Scientist: The target is a DUF7344 domain-containing protein from Haloarculaceae: MDNTESVQDAATEIESRLSALLHALRALRRRRVVRLLDSSLSEDVVSTRWLARQVAGTENETAPVHATSKQYKNVYNALSQTHLPTLSNANIIVYDPQRQEVRSGPALRLAVLLLDITEPTIEVFYT

The starting antibody Fv is: VH: EVQLQQSGAELVKPGASVKLSCTASGFTDTDFYMHWVKQRPEKGLEWIGRISFDTLETKYDPKFQDKATITADTSSNTAYLQLSSLTSEDTAVYYCAGTDPSQGKYWGQGTTLTVSS VL: DIQMTQSPASLSASVGETVTITCRASGNVGHQLAWYQQKQGKSPQLLVYNADKLADGVPSRFSGSGSGTQYSLKINSLQPEDFGSYYCQHTFEFPRTFGGGTKLEIK

Computed backbone of the complex, before any changes:
Amino acid sequence: MDNTESVQDAATEIESRLSALLHALRALRRRRVVRLLDSSLSEDVVSTRWLARQVAGTENETAPVHATSKQYKNVYNALSQTHLPTLSNANIIVYDPQRQEVRSGPALRLAVLLLDITEPTIEVFYT
Amino acid sequence: EVQLQQSGAELVKPGASVKLSCTASGFTDTDFYMHWVKQRPEKGLEWIGRISFDTLETKYDPKFQDKATITADTSSNTAYLQLSSLTSEDTAVYYCAGTDPSQGKYWGQGTTLTVSS
Amino acid sequence: DIQMTQSPASLSASVGETVTITCRASGNVGHQLAWYQQKQGKSPQLLVYNADKLADGVPSRFSGSGSGTQYSLKINSLQPEDFGSYYCQHTFEFPRTFGGGTKLEIK
Repeated sequence: MDNTESVQDAATEIESRLSALLHALRALRRRRVVRLLDSSLSEDVVSTRWLARQVAGTENETAPVHATSKQYKNVYNALSQTHLPTLSNANIIVYDPQRQEVRSGPALRLAVLLLDITEPTIEVFYT
Repeated sequence: EVQLQQSGAELVKPGASVKLSCTASGFTDTDFYMHWVKQRPEKGLEWIGRISFDTLETKYDPKFQDKATITADTSSNTAYLQLSSLTSEDTAVYYCAGTDPSQGKYWGQGTTLTVSS
Repeated sequence: DIQMTQSPASLSASVGETVTITCRASGNVGHQLAWYQQKQGKSPQLLVYNADKLADGVPSRFSGSGSGTQYSLKINSLQPEDFGSYYCQHTFEFPRTFGGGTKLEIK
């Protein structure tokens, strides 16, 4: 009875999921999207437009409705073309690029857990 | 603050149809969804379906697909639940519930429907 | 369709006790699980969303937990105003099914 291949397959799967997760969380905008979806009371999809307003507001220290058209468009384009696909590839979100709709994916809570562990630890270490 | 106001109680005869309404105010996002929920006496909550106020797309529980029709009039911010071919099993309180991603989840006060001969 | 099995169906407890209500989903709901309180004669009110987030204004004696197919609502130090019915609901996919409910009576 050879269990070595089963253990190796499981370890390879964990390494692959970890790499995808870490890659997805390298950008500040992607981490903000993760936090927004985790904290929002969204029982259905949200639009890319809604996410872009929230992120643009945060980046410019203003309410989402007060972000300028240029600030909003910059974020929207980055989300739709780069960040939402990257998060979707890591299963953190489910992204429909035709409809510009987003909902939580199966790995969202794992991403949140990683941020909840590492961000306070970094803060304590450097302060 | 989001508020949901439902239409008044209904007493109807078996075989008829009825249209219940739920008017929303105070929401700020186009990503607003309105859900309908049934509660029979001494029974639990049953999800009927929902409609997007942005796209008017509907989703239903298959159990209600031949019983219920959900519509909305976005100019009046009102969602409707139409129930057809009424029987005594349709006697219940019907709730609307709305979800706004920025402001949370809100419930209407409920509409009592009584189906009696 | 994902079915929610809620237990117990009814529960009696004294003020000050801690109680736990559970929901089992027939499939993984990815932490997209809500808990509602319904006091007699009133509309349901959201207590917990996304499995473990308290809704605004909900006392901290309420907490949600769980993952995958198993979820719990815990009420520490029961108060007289906590009596009523409690429901879970998954929001993972359509239909958005509810659990069967738990009636909590305070002795």

Where do they meet?

Colleague: Around the target's S40–S47 loop, which exposes greasy L41, V45 and V46 and acidic E43 and D44. Nearby lie target D38, W50 and several arginines. Numbering is sequential along each chain. Every structure and outcome here is computed, not measured.

Scientist: What does light H31Y do?

Colleague: It gives a predicted gain and becomes the current lead. Both residues in this CDR-L1 position rest against target R109, but tyrosine's larger ring probably covers the arginine's flat guanidinium group better.

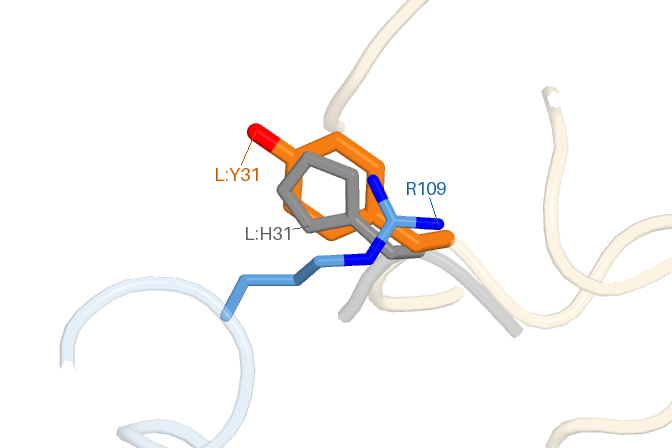
Light H31Y beside target R109, with the old side chain gray, the new one orange and target residues blue. Throughout, dashed lines are the polar contacts of just the one model drawn; the discussion ignores those that don't recur across predictions.

Scientist: And heavy G104D, in CDR-H3?

Colleague: Predicted binding is much weaker. Either residue only grazes target L41, yet heavy D29 and S102 lose hold of target W50, despite new light-chain contacts with target S42. The loop may need glycine's flexibility or small size.

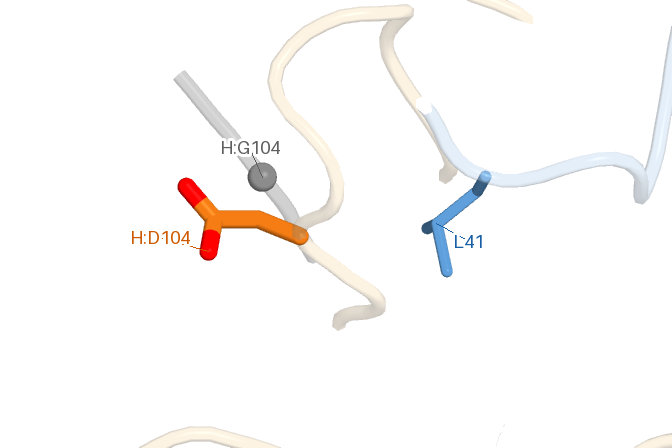
Heavy G104D near target L41.

Scientist: What about heavy S102N + light N50A?

Colleague: That is a large predicted loss. In CDR-H3, asparagine touches target W50 without serine's hydrogen bond. In CDR-L2, alanine keeps the backbone bond to target R109 but drops the one to target D38's backbone. Either missing bond could matter.

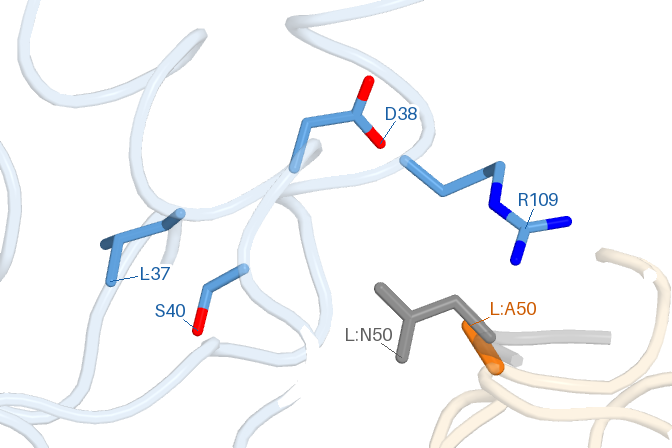
Light N50A with target L37, D38, S40 and R109.

Scientist: How does heavy D54Y + heavy P101E fare?

Colleague: Predicted affinity falls sharply, and no reliable pose emerges. In the current lead, heavy D54 in CDR-H2 pairs with target R49, while heavy P101 in CDR-H3 nestles against target V46 and W50. Removing a salt bridge or putting charge on that hydrophobic patch could each be responsible.

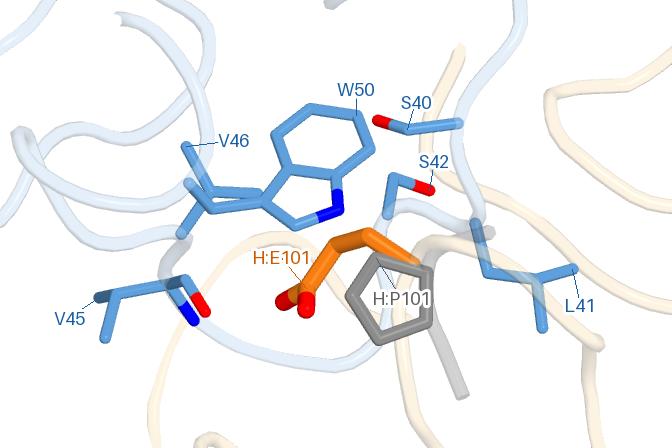
Heavy P101E with target L41, V46, W50 and neighbours.

Scientist: Take heavy D31E + heavy R50F.

Colleague: The modelled interface deteriorates badly, leaving the pose uncertain. Heavy D31 in CDR-H1 normally hydrogen-bonds to target S47 and pairs with target R49; heavy R50 in CDR-H2 pairs with target D44. Glutamate may be too long, and phenylalanine cannot complement an acid, but the effects are inseparable here.

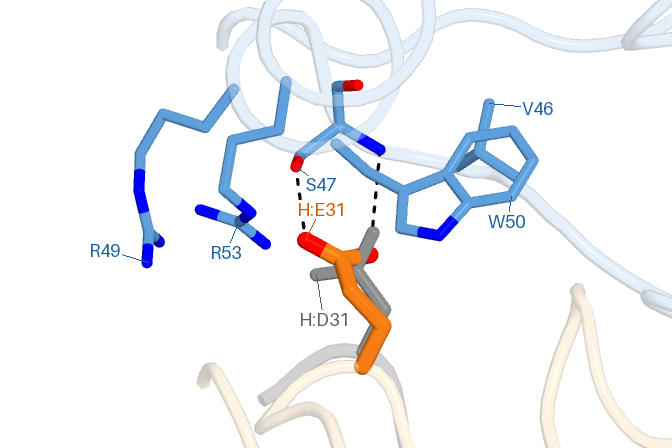
Heavy D31E with target S47, R49, W50 and neighbours.

Scientist: What happens with light G30Y + light Y49K?

Colleague: This mutant is expected to enhance affinity and becomes the current lead. In CDR-L1, tyrosine reaches target P106, where glycine makes no lasting contact. The framework change trades contacts with target S39 and L41 for a hydrogen bond to target S40's backbone and contact with E43, whose charge plausibly suits lysine. Heavy H35 also bonds to target D44 as heavy R50 lets go. Either change could drive the gain.

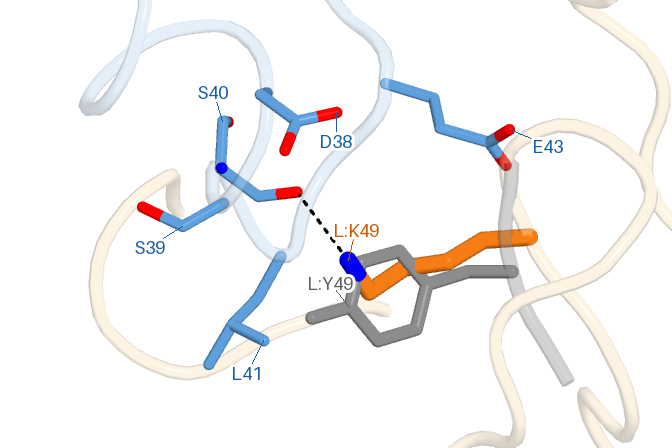
Light Y49K with target S39, S40, L41 and E43.

Scientist: And heavy D29S + light Y31F?

Colleague: Predicted binding is about the same, so the current lead stays. Serine in CDR-H1 largely gives up aspartate's contact with target W50, while phenylalanine still lies against target R109. Neither that aspartate nor the tyrosine hydroxyl seems essential.

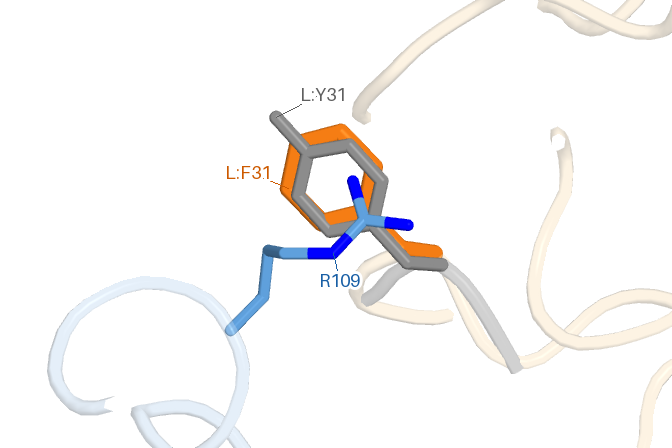
Light Y31F beside target R109.

Scientist: What of heavy E57D + heavy D100H?

Colleague: Predicted affinity rises, and this becomes the current lead. The shorter CDR-H2 acid still pairs with target R99 and still sits near like-charged E101. Histidine in CDR-H3, like aspartate, only brushes target L41 and S42. The new bonds lie elsewhere: heavy D31 forms salt bridges with target R49 and R53, loosening from V46 and S47, and heavy Y33 hydrogen-bonds to target E101. Removing negative charge near the acidic loop may help, though neither change is isolated.

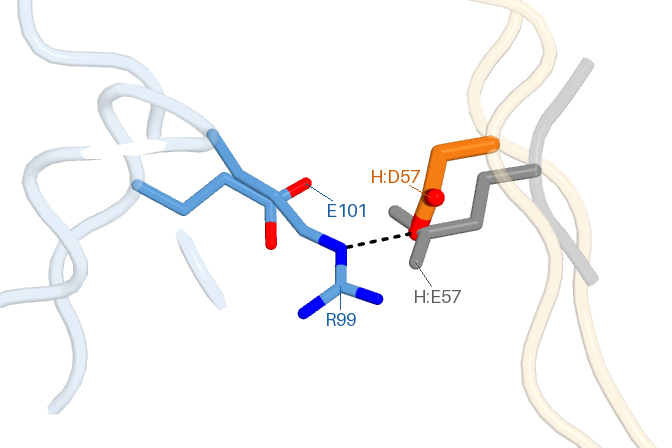
Heavy E57D with target R99 and E101.

Scientist: How about light F94P, in CDR-L3?

Colleague: The modelled interface is about as good as before. Proline loses phenylalanine's contact with target V45, and light Q32 loses its bond to target G105's backbone, so both appear dispensable.

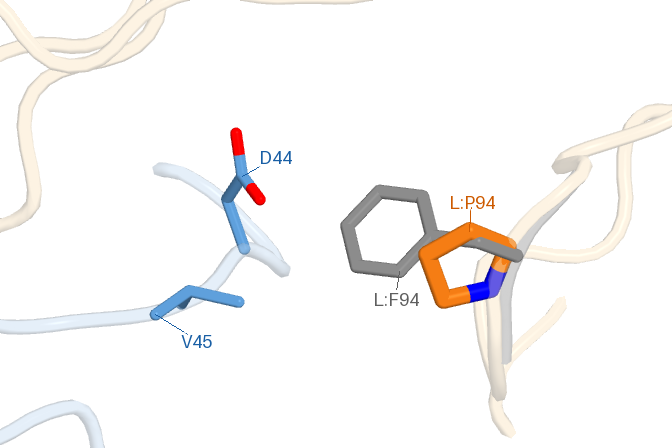
Light F94P near target D44 and V45.

Scientist: And its neighbour, light E93N?

Colleague: Predicted affinity holds steady. Both residues merely skim target R103, so the glutamate apparently has no salt bridge to lose.

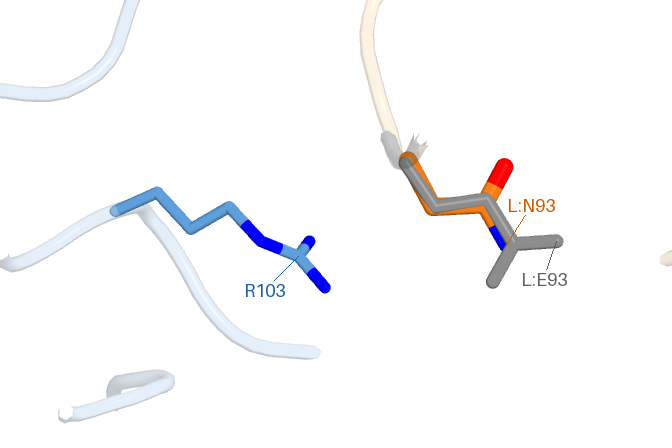
Light E93N near target R103.

Scientist: What does heavy H100D + light K49Y do?

Colleague: Restoring these starting residues is expected to reduce affinity. Tyrosine returns to target L41, abandoning lysine's contacts with target S40 and E43, and aspartate makes no stable contact. Heavy D31 loses target R53, and heavy Y33 loses target E101. Both changes make the binder more negative near the acidic loop, a possible explanation.

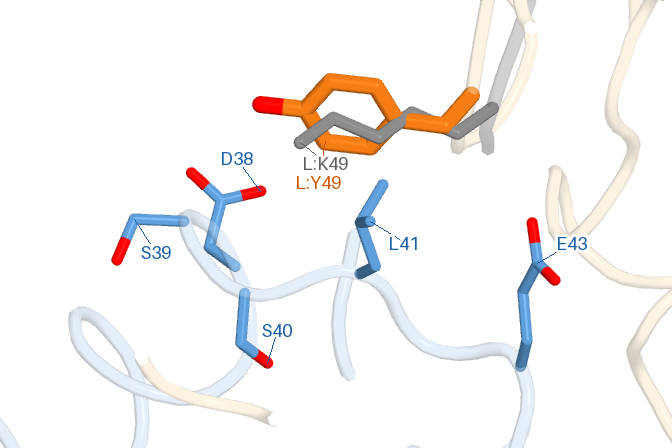
Light K49Y with target S40, L41, E43 and neighbours.

Scientist: Consider heavy T58A + light Y31F.

Colleague: There is no clear predicted gain or loss. The CDR-H2 position stays off the target with either residue, and phenylalanine again preserves the contact with target R109, suggesting the ring is what counts.

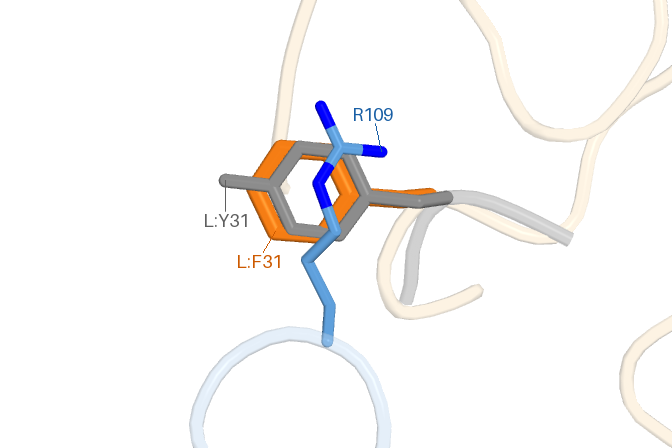
Light Y31F and target R109.

Scientist: And heavy T58A + light E93N?

Colleague: Predicted binding hardly moves. Neither position engages the target firmly, before or after. Heavy D57 is no longer close to target E101, without evident benefit.

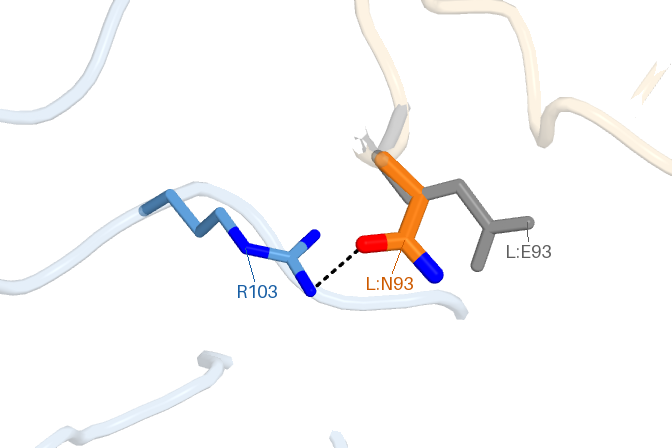
Light E93N and target R103.

Scientist: What about light Q32T + light N50K?

Colleague: Predicted affinity stays level. The shorter threonine in CDR-L1 loses glutamine's hydrogen bonds to the backbone of target S104 and G105. Lysine retains the backbone bonds to target E43 and R109, adding a salt bridge with E43 and contacts with target L37 and D38. These effects may cancel.

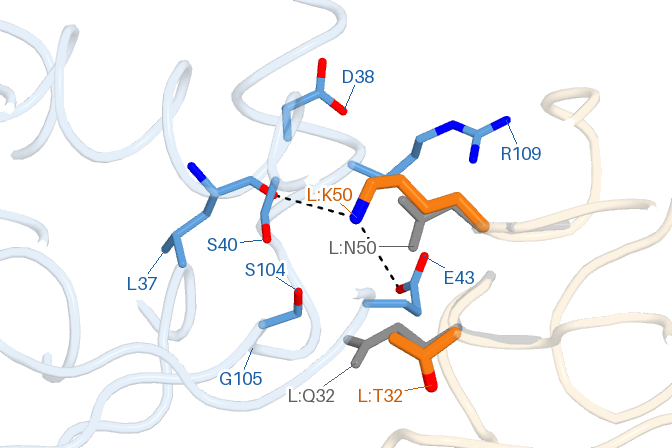
Light N50K + light Q32T with target L37, D38, E43, S104, G105 and R109.

Scientist: How does heavy D54E + heavy T99E turn out?

Colleague: The modelled interface deteriorates. Heavy E54 keeps the salt bridge with target R49. In CDR-H3, threonine's contact with target D44 gives way to glutamate bonding with target S42 and the backbone of E43 and D44, while light N50 loses E43. Placing an acid among acids may cost more than those bonds repay, though the other change could contribute.

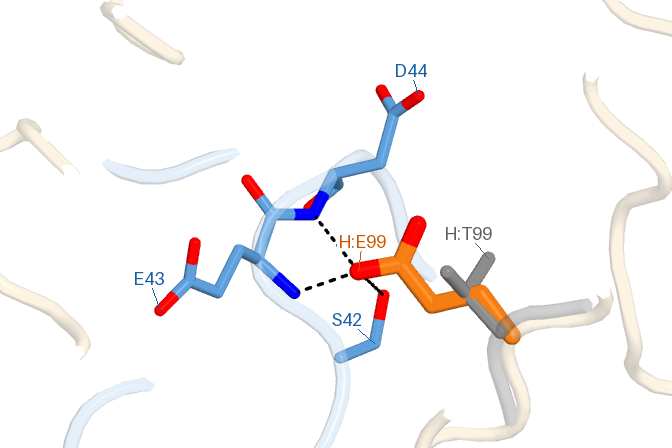
Heavy T99E with target S42, E43 and D44.

Scientist: And heavy Y33S + light E93N?

Colleague: Predicted binding is essentially unchanged. Serine in CDR-H1 gives up tyrosine's contacts with target V45 and E101, but heavy T55 picks up E101 and heavy D54 bonds to target S47, perhaps compensating. The light-chain position still only skims target R103.

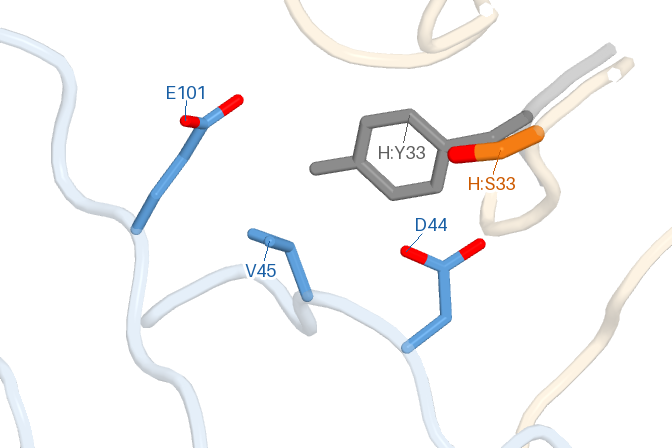
Heavy Y33S with target D44, V45 and E101.

Scientist: Which design is best overall?

Colleague: The current lead, carrying light H31Y + G30Y + Y49K and heavy E57D + D100H. Its modelled pose is confident, and predicted binding is far stronger than at the start.

Its sequence is: VH: EVQLQQSGAELVKPGASVKLSCTASGFTDTDFYMHWVKQRPEKGLEWIGRISFDTLDTKYDPKFQDKATITADTSSNTAYLQLSSLTSEDTAVYYCAGTHPSQGKYWGQGTTLTVSS VL: DIQMTQSPASLSASVGETVTITCRASGNVYYQLAWYQQKQGKSPQLLVKNADKLADGVPSRFSGSGSGTQYSLKINSLQPEDFGSYYCQHTFEFPRTFGGGTKLEIK

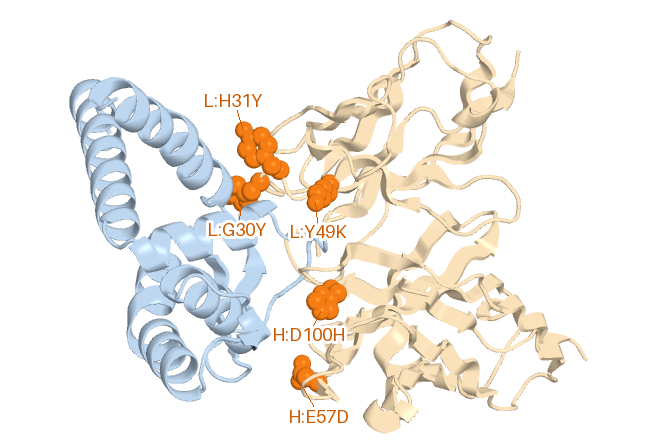
The final complex, with the target pale blue, the binder pale orange and side chains differing from the start as orange spheres.

Scientist: So what does this target want?

Colleague: The predictions favor neutral polar or positive partners around target E43 and D44: heavy H35 and T99, and light K49, N50 and R96. Acids belong opposite the arginines, with heavy D31 and D54 facing target R49, heavy D57 facing R99, and light D52 facing R109. They also favor tyrosine or phenylalanine at light 31 against target R109, and designs with light Y30 against P106 and heavy P101 and S102 at W50.

Heavy 29, 33 and 58 and light 93 and 94 look tolerant. Avoid adding acids to CDR-H3: every mutant with one at heavy 99, 100, 101 or 104 shows a predicted loss, although only G104D isolates the effect.